Interviewer: The target is a DUF4440 domain-containing protein from Lysobacter, and the binder is a nanobody. Residues are numbered straight along each chain.
Target sequence: MDTVALQAHLLELEQRLLQPATRASVAALDGLVADDFVEIASSGRAFGKDEVLTRLPREAGLFQYRIEDFSLRLLGAGLALATYRATIVDADAARPARHSLRSSLWRHEDAGWRMVFHQGTPIAADRD
Starting nanobody, the first working design: EVQLQASGGGLVQAGGSLRLSCAASGRTSSIKITAWFRQAPGKEREFVTAIVLLSGRTSYTDSVKGRFTISRDNAKNTVYLEMNSLKPEDTAVYYCATSRAIWVNLPLPDSYLDYWGQGTQVTVSS

In silico complex, binder last:
């Protein structure tokens, strides 16, 4: 798979993980997240796949997500680093939008690509 | 900046098909999403479908799923809407619009779109 096709594919997987239907499905999450997955959340918590499969399907609320500056670097055969800027908007509007820089590490496995690592770093609302 | 030309509308009998095109010019590298909206007489403009140009991910409003297909030809800076099994309630002016950002959850409010094309009329007779 060439780099352009891989970037398209991994962006689609990042978008898929943010869909409410995917986040509500243990089976869908299991297929997209590696068994050794670790996330360092923008809130400062660290957690693995078990919490993803337990917590995400139980999350309340509707969120809109904006992805900007998506970039992919191949680090080796079957290993890719994605970086991007994310904005999360609560449907409630009681909270201001949350901005972060994100990184994800993706690994090619027998059944396809799975996310191995995700980290969010909070940032100020805007630099424009 | 970005200019959008929507074309391919017309009059068709129920059950028929049409293919709409949205050709982009100008700063086309800034386009991340192309979407189709429609506005029937006396109604508000509503989201129909969108495609994220880089990933190819698509979304459709429920009333068109299985009948409409959005696709892209990035080399030609053109997005297509294939409309099949058309119904009288599909009668509307169809607009294409673009965003500079990737919005993940659809449908999109029309305020999220940065540039809009002129509409093309689709009329489905019973």
């Amino acid at each position: 798979m060439d780099t352009v096709a891989l970037q398209a594919h991994l962006l689609e997987l990042e978008q898929r993980l943010l869909q409410p239907a995917t986040r509500a499905s243990v089976a869908a999450l299991d297929g997209l997240v590696a068994d050794d997955f670790v996330e360092i959340a923008s809130s400062g918590r660290a957690f693995g796949k078990d919490e993803v499969l337990t917590r995400l399907p139980r999350e309340a609320g509707l969120f809109q997500y904006r992805i900007e500056d998506f970039s992919l670097r191949l680090l080796g055969a079957g290993l890719a680093l994605a970086t991007y800027r994310a904005t999360i908007v609560d449907a409630d509007a009681a909270r201001p939008a949350r901005h972060s820089l994100r990184s994800s590490l993706w690994r090619h496995e027998d059944a396809g690509w799975r996310m191995v690592f995700h980290q969010g770093t909070p940032i100020a609302a805007d630099r424009d | 900046e970005v200019q959008l030309q929507a074309s391919g509308g017309g009059l068709v009998q129920a059950g028929g098909s049409l293919r709409l095109s949205c050709a982009a010019s100008g700063r086309t590298s800034s386009i991340k999403i192309t979407a189709w909206f429609r506005q029937a007489p006396g109604k508000e403009r509503e989201f129909v479908t969108a495609i994220v140009l880089l990933s190819g991910r698509t979304s459709y409003t429920d009333s068109v799923k299985g009948r409409f297909t959005i696709s892209r030809d990035n080399a030609k800076n053109t997005v297509y809407l294939e409309m099949n099994s058309l119904k009288p309630e599909d009668t509307a002016v169809y607009y294409c619009a673009t965003s500079r950002a990737i919005w993940v959850n659809l449908p999109l409010p029309d305020s999220y779109l940065d540039y809009w094309g002129q509409g093309t009329q689709v009329t489905v007779s019973s």
Structures and outcomes alike come from a structure prediction model, so every effect on binding is a reasonable guess, not a measurement. Take L54->H + S55->V first. Which is predicted to bind more strongly, the variant or the working design?

Designer: Both mutations sit in CDR2. In the working design, L54 packs against target residues Q7 and L11, while S55 touches L11 and E12 and hydrogen-bonds to Q15. The working design is predicted to bind much more strongly, so it stays. The variant's interface isn't modelled confidently enough to read new contacts. One likely factor is that valine can't replace the serine side chain's hydrogen bond, though the pair doesn't show which mutation matters more.

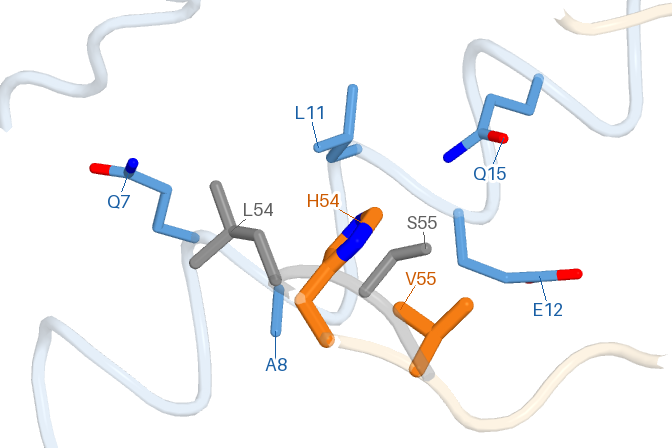
Nanobody mutations L54->H and S55->V beside target residues Q7, L11, E12 and Q15, with old side chains gray, new ones orange and the target's blue. The close-ups each come from a single predicted structure, whose polar contacts are dashed; the description keeps to bonds found in a majority of the models.

Interviewer: Next is I102->F + L108->F, both in CDR3. Is that harmful or helpful to the predicted complex?

Designer: I102 packs on the target's L11 and I67, and its backbone bonds with the backbone of I67. L108 only grazes Q64. The pair is predicted to be harmful, by a large margin, and the working design is unchanged. No dependable set of new contacts emerges. Phenylalanine keeps the greasy character at 102 but is bulkier, so a poor fit there is a plausible cause.

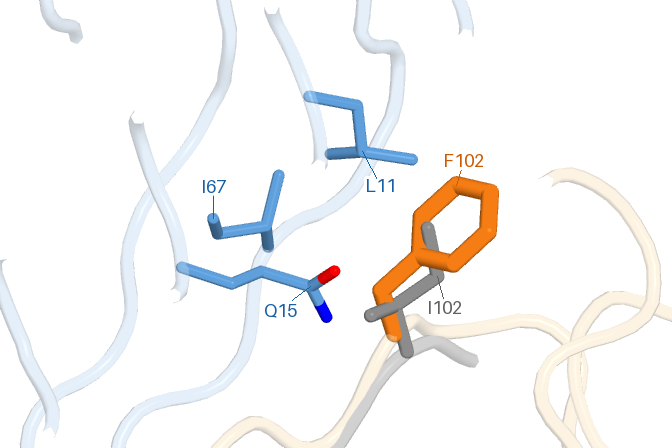
Nanobody mutation I102->F near target residues L11, Q15 and I67.

Interviewer: What about S55->D + L108->E? Should I expect binding to stay intact, or to change?

Designer: S55 is the serine that touches L11 and E12 and bonds to Q15; L108 has that slight contact with Q64. Expect a change for the worse, and a large one, so the variant is dropped. The model can't place the new side chains reliably. Aspartate at 55 would bring a negative charge towards the target's E12, which is also negative, and that repulsion may contribute.

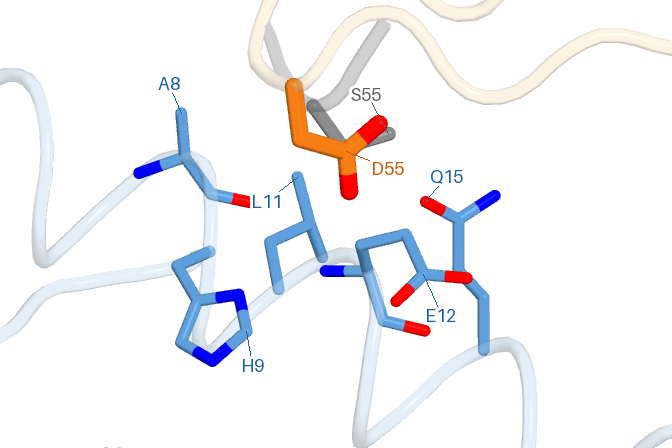
Nanobody mutation S55->D, laid onto the earlier design's pose, near target residues L11, E12 and Q15.

Interviewer: Now L54->S + Y112->D. Is the nanobody predicted to bind better or worse than the working design?

Designer: L54 covers Q7 and L11 from CDR2, and Y112 packs on Q64 from CDR3. Binding is predicted to be much worse, and the working design remains. Again the predicted interface is too uncertain to say what the new residues touch. Serine is smaller and more polar than leucine, so it probably gives L11 less greasy surface to pack against. The share due to Y112->D can't be separated.

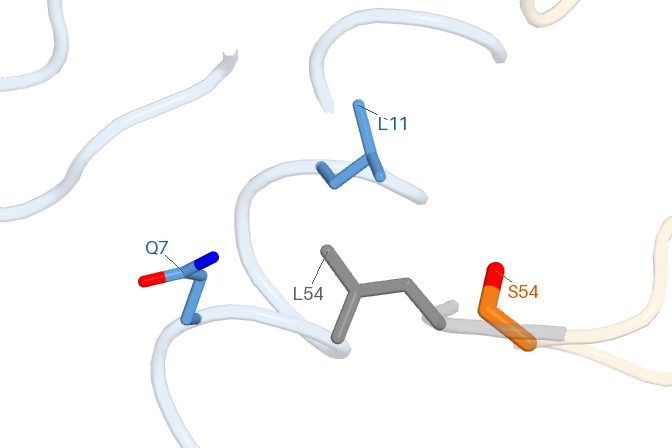
Nanobody mutation L54->S near target residues Q7 and L11.

Interviewer: Then N105->L + Y112->G, both in CDR3. Which binds more strongly in the prediction?

Designer: N105's side chain hydrogen-bonds to the backbone of the target's F63, and its own backbone bonds to Q64. Y112 packs on Q64. The variant is predicted to bind far more strongly, and it becomes the working design. L105 now packs on L62, Q64 and Y65, while G112 has no steady contact. Elsewhere, L54 adds A8 and A101 adds E68, though V104 loses its backbone bond to Q64. A plausible reason is that leucine swaps polar contacts for greasy packing beside L62 and Y65. The two mutations came together, so neither can claim the gain alone.

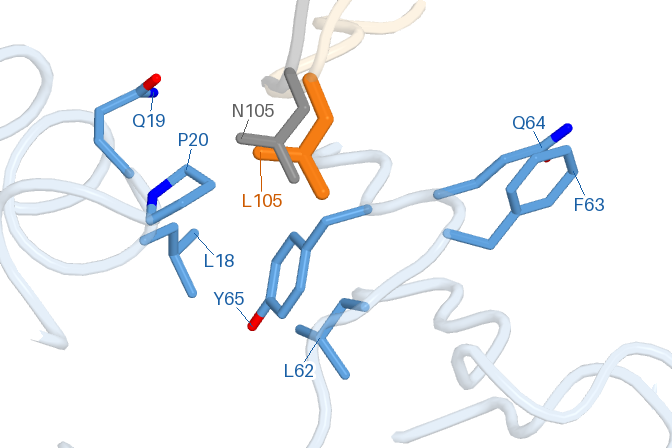
Nanobody mutation N105->L near target residues L62, F63, Q64 and Y65.

Interviewer: With L105 and G112 in place, consider R57->G + L105->E. Helpful or harmful?

Designer: R57, in CDR2, packs on E12, Q15, R16 and Q19 and forms a salt bridge with E12, despite lying close to the like-charged R16. L105 has the packing just described. The prediction is strongly harmful, so both residues stay as they were. The new contacts can't be trusted. Glycine has no side chain to keep the salt bridge with E12, which probably costs something, but L105->E may also be to blame.

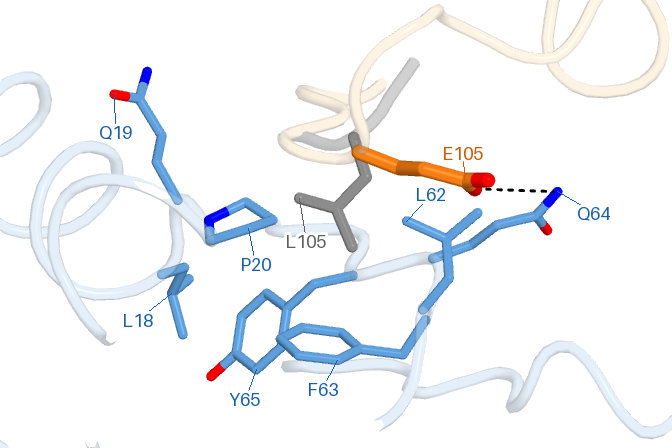
Nanobody mutation L105->E near target residues L62, Q64 and Y65.

Interviewer: How about R100->I + I102->P? Does predicted binding hold, or shift?

Designer: R100 makes only a marginal contact with E68. I102 sits against L11 and I67 and shares a backbone-to-backbone bond with I67. Predicted binding shifts for the worse, by a lot, and the working design carries on. No clear replacement interface appears. Proline is a poorer partner for backbone hydrogen bonding than isoleucine, so the link to I67 may be at risk.

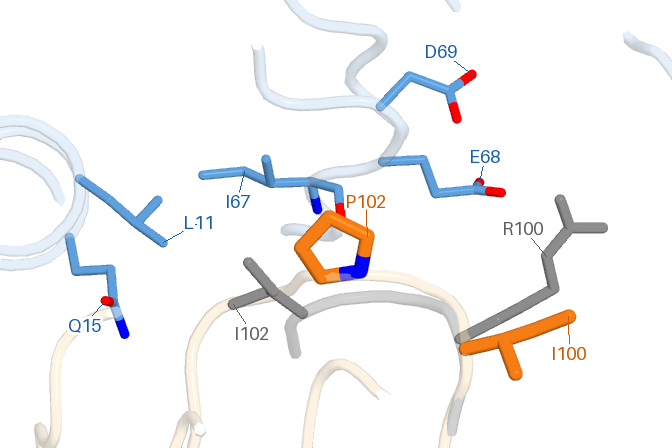
Nanobody mutations R100->I and I102->P, laid onto the earlier design's pose, near target residues L11, I67 and E68.

Interviewer: R57->L + I102->V is a gentler change at 102. Better or worse than the working design?

Designer: R57 holds the salt bridge with E12 and packs along Q15, R16 and Q19; I102 fills the spot by L11 and I67. The variant is predicted to bind much worse and isn't kept. Its contacts are left unresolved. Leucine is uncharged, so it can't keep the salt bridge. Valine is only slightly smaller than isoleucine, and the pair doesn't reveal how much that matters.

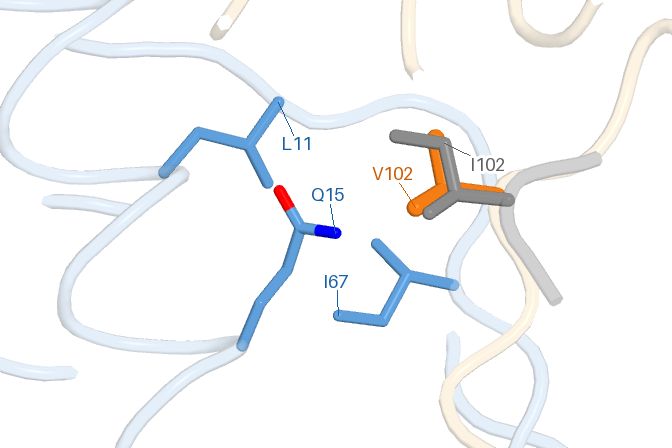
Nanobody mutation I102->V, laid onto the earlier design's pose, near target residues L11, Q15 and I67.

Interviewer: Back to CDR2 with L54->V + S55->K. Which has the stronger predicted binding?

Designer: L54 now packs on Q7, A8 and L11. S55 still touches L11 and E12 and bonds to Q15. The working design is predicted to be far stronger, so it stays. There's no trustworthy view of how V54 and K55 sit. The contacts don't fully explain this one: lysine's positive charge might have suited E12. Its much greater size than serine is one possible problem.

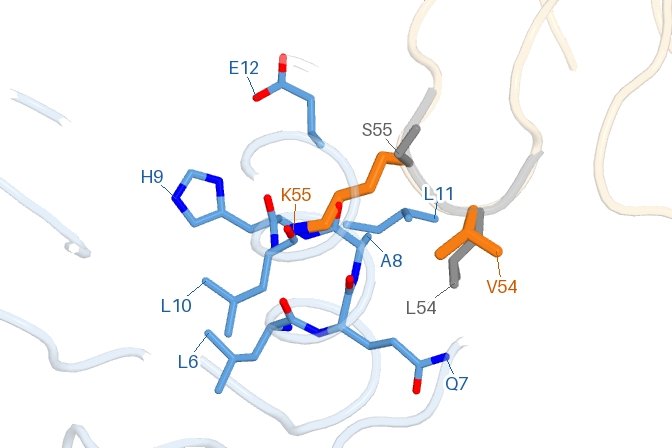
Nanobody mutations L54->V and S55->K, laid onto the earlier design's pose, near target residues Q7, A8, L11 and E12.

Interviewer: And L54->H + V104->N? Harmful or helpful to the modelled complex?

Designer: L54 has the same three contacts. V104, in CDR3, packs on L18, Y65 and I67, with backbone bonds to Q19 and to the backbone of Y65. The pair is predicted to be very harmful, and the variant is set aside. The modelled interface is too unsure to list fresh contacts. Both mutations put polar side chains where greasy ones pack, which likely weakens that packing, but their separate effects are unknown.

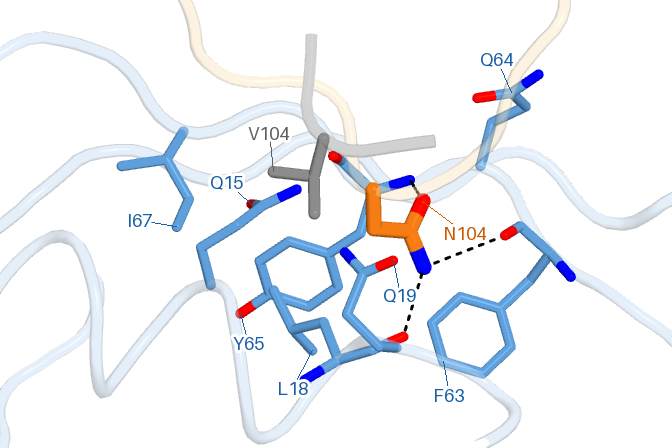
Nanobody mutation V104->N near target residues L18, Q19, Y65 and I67.

Interviewer: Next, V52->P + L105->K. Should I expect binding to change?

Designer: V52, in CDR2, packs on Q15, and L105 packs on L62, Q64 and Y65. Expect a large change for the worse, as predicted, with the working design kept. Where the new side chains would settle remains unclear. Lysine is charged and fits poorly with greasy neighbours such as L62, a likely handicap, though V52->P could also contribute.

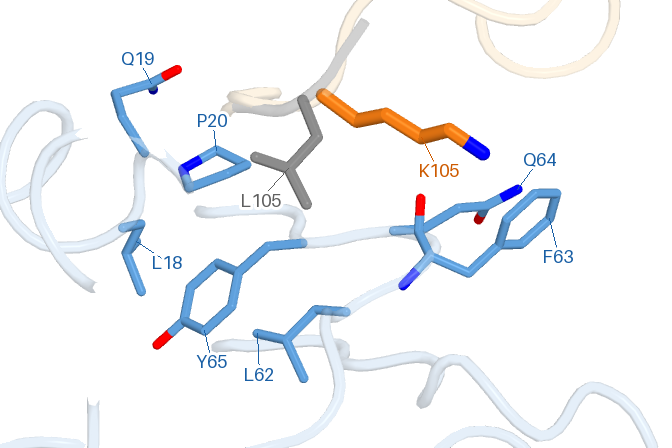
Nanobody mutation L105->K, laid onto the earlier design's pose, near target residues L62, Q64 and Y65.

Interviewer: Now I33->Q + P109->A. Neither looks central. Better or worse?

Designer: I33, in CDR1, has no steady contact with the target, and P109, in CDR3, just brushes Q64. Binding is predicted to be better, a plain gain, and this variant becomes the working design. Neither new residue touches the target steadily. Instead, V104 regains its backbone bond to Q64, and L105 adds a backbone bond to Q64 and packing on Q19, while losing its packing on Y65. The benefit may therefore be indirect, through CDR3, but the contacts don't show which mutation causes it.

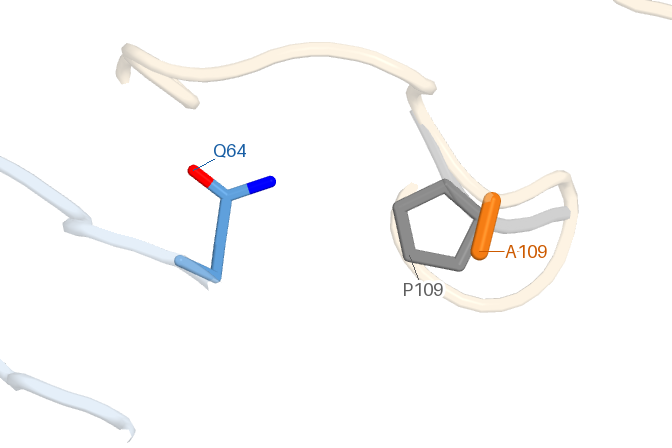
Nanobody mutation P109->A near target residue Q64.

Interviewer: From that new base, I102->L + P107->I. Which binds more strongly?

Designer: I102 keeps its packing on L11 and I67 and its backbone bond to I67. P107 barely meets Q64. The working design is predicted to bind much more strongly and is retained. The variant gives no firm contacts to compare. Leucine is as greasy as isoleucine but differently branched, so shape may matter at 102; P107->I leaves that uncertain.

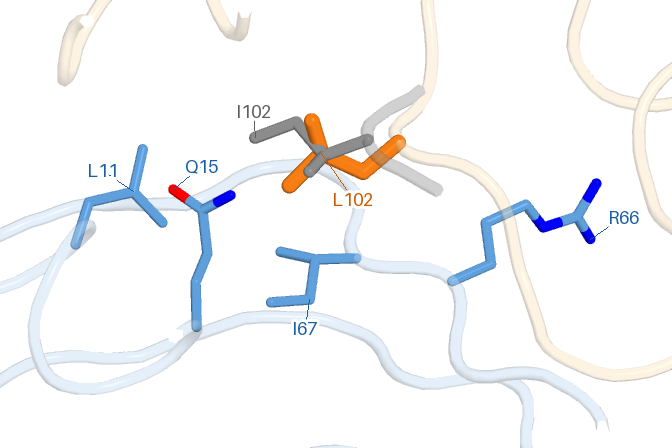
Nanobody mutation I102->L, laid onto the earlier design's pose, near target residues L11, R66 and I67.

Interviewer: Try V52->Y + W103->F. Is this one harmful or helpful?

Designer: V52 packs on Q15, and W103, in CDR3, packs on Q64 and R66. It is harmful in the prediction, and severely so; the working design stands. The replacement contacts stay blurred. Phenylalanine is aromatic too, but smaller than tryptophan, so it may cover Q64 and R66 less well. Tyrosine's extra bulk at 52 is an equally open explanation.

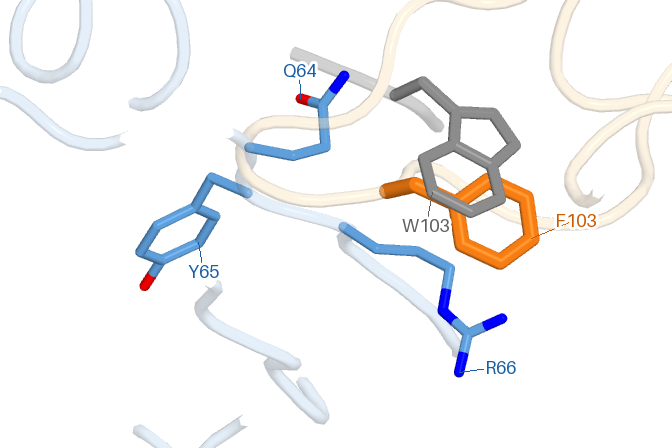
Nanobody mutation W103->F, laid onto the earlier design's pose, near target residues Q64, Y65 and R66.

Interviewer: And S55->M + R57->Q? Does predicted binding stay intact?

Designer: S55 touches L11 and E12 and bonds to Q15. R57 packs on E12, Q15 and Q19 and keeps its salt bridge with E12, with R16 still nearby. Predicted binding changes, much for the worse, so the variant is rejected. Its new contacts can't be pinned down. Glutamine is polar but uncharged, so the salt bridge can't survive, and that is a likely part of the loss.

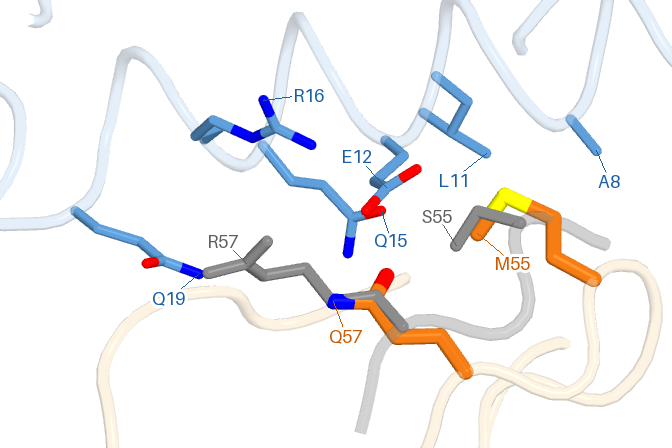
Nanobody mutations S55->M and R57->Q near target residues L11, E12, Q15 and Q19.

Interviewer: Which design is best overall?

Designer: The one carrying N105->L, Y112->G, I33->Q and P109->A. It is predicted to bind far more strongly than the starting nanobody, with a confidently modelled interface.
Final nanobody: EVQLQASGGGLVQAGGSLRLSCAASGRTSSIKQTAWFRQAPGKEREFVTAIVLLSGRTSYTDSVKGRFTISRDNAKNTVYLEMNSLKPEDTAVYYCATSRAIWVLLPLADSGLDYWGQGTQVTVSS

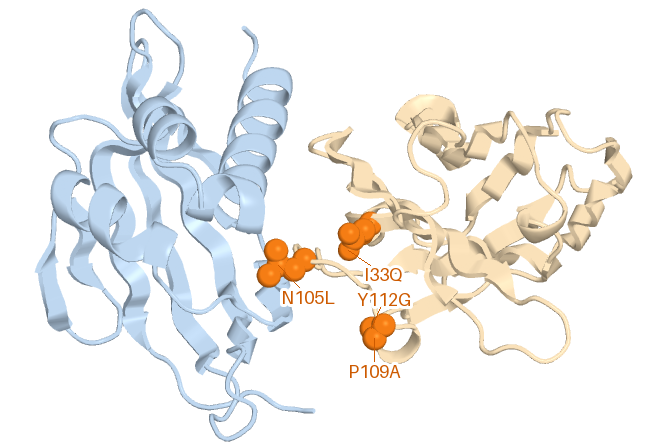
The whole final complex, with the target pale blue, the nanobody pale orange and the side chains that differ from the start shown as orange spheres.

Interviewer: So what does this target want from a binder?

Designer: The predictions favor a greasy CDR3 surface against L11, L18, L62, Y65 and I67. That means isoleucine at 102, valine at 104 and leucine at 105, with tryptophan at 103 over Q64 and R66. Backbone bonds to Q19, Q64, Y65 and I67 support that surface. In CDR2, they favor leucine at 54 against Q7, A8 and L11, valine at 52 by Q15, a small, uncharged, hydrogen-bonding serine at 55, and a positive arginine at 57 for E12.

Avoid charge at 105, and be wary of even conservative swaps at 102: phenylalanine, valine and leucine all appear in variants predicted to be much worse. Position 112 seems able to give up its tyrosine when 105 is leucine. Every variant here pairs two mutations, though, so these are leanings for each position, not isolated effects.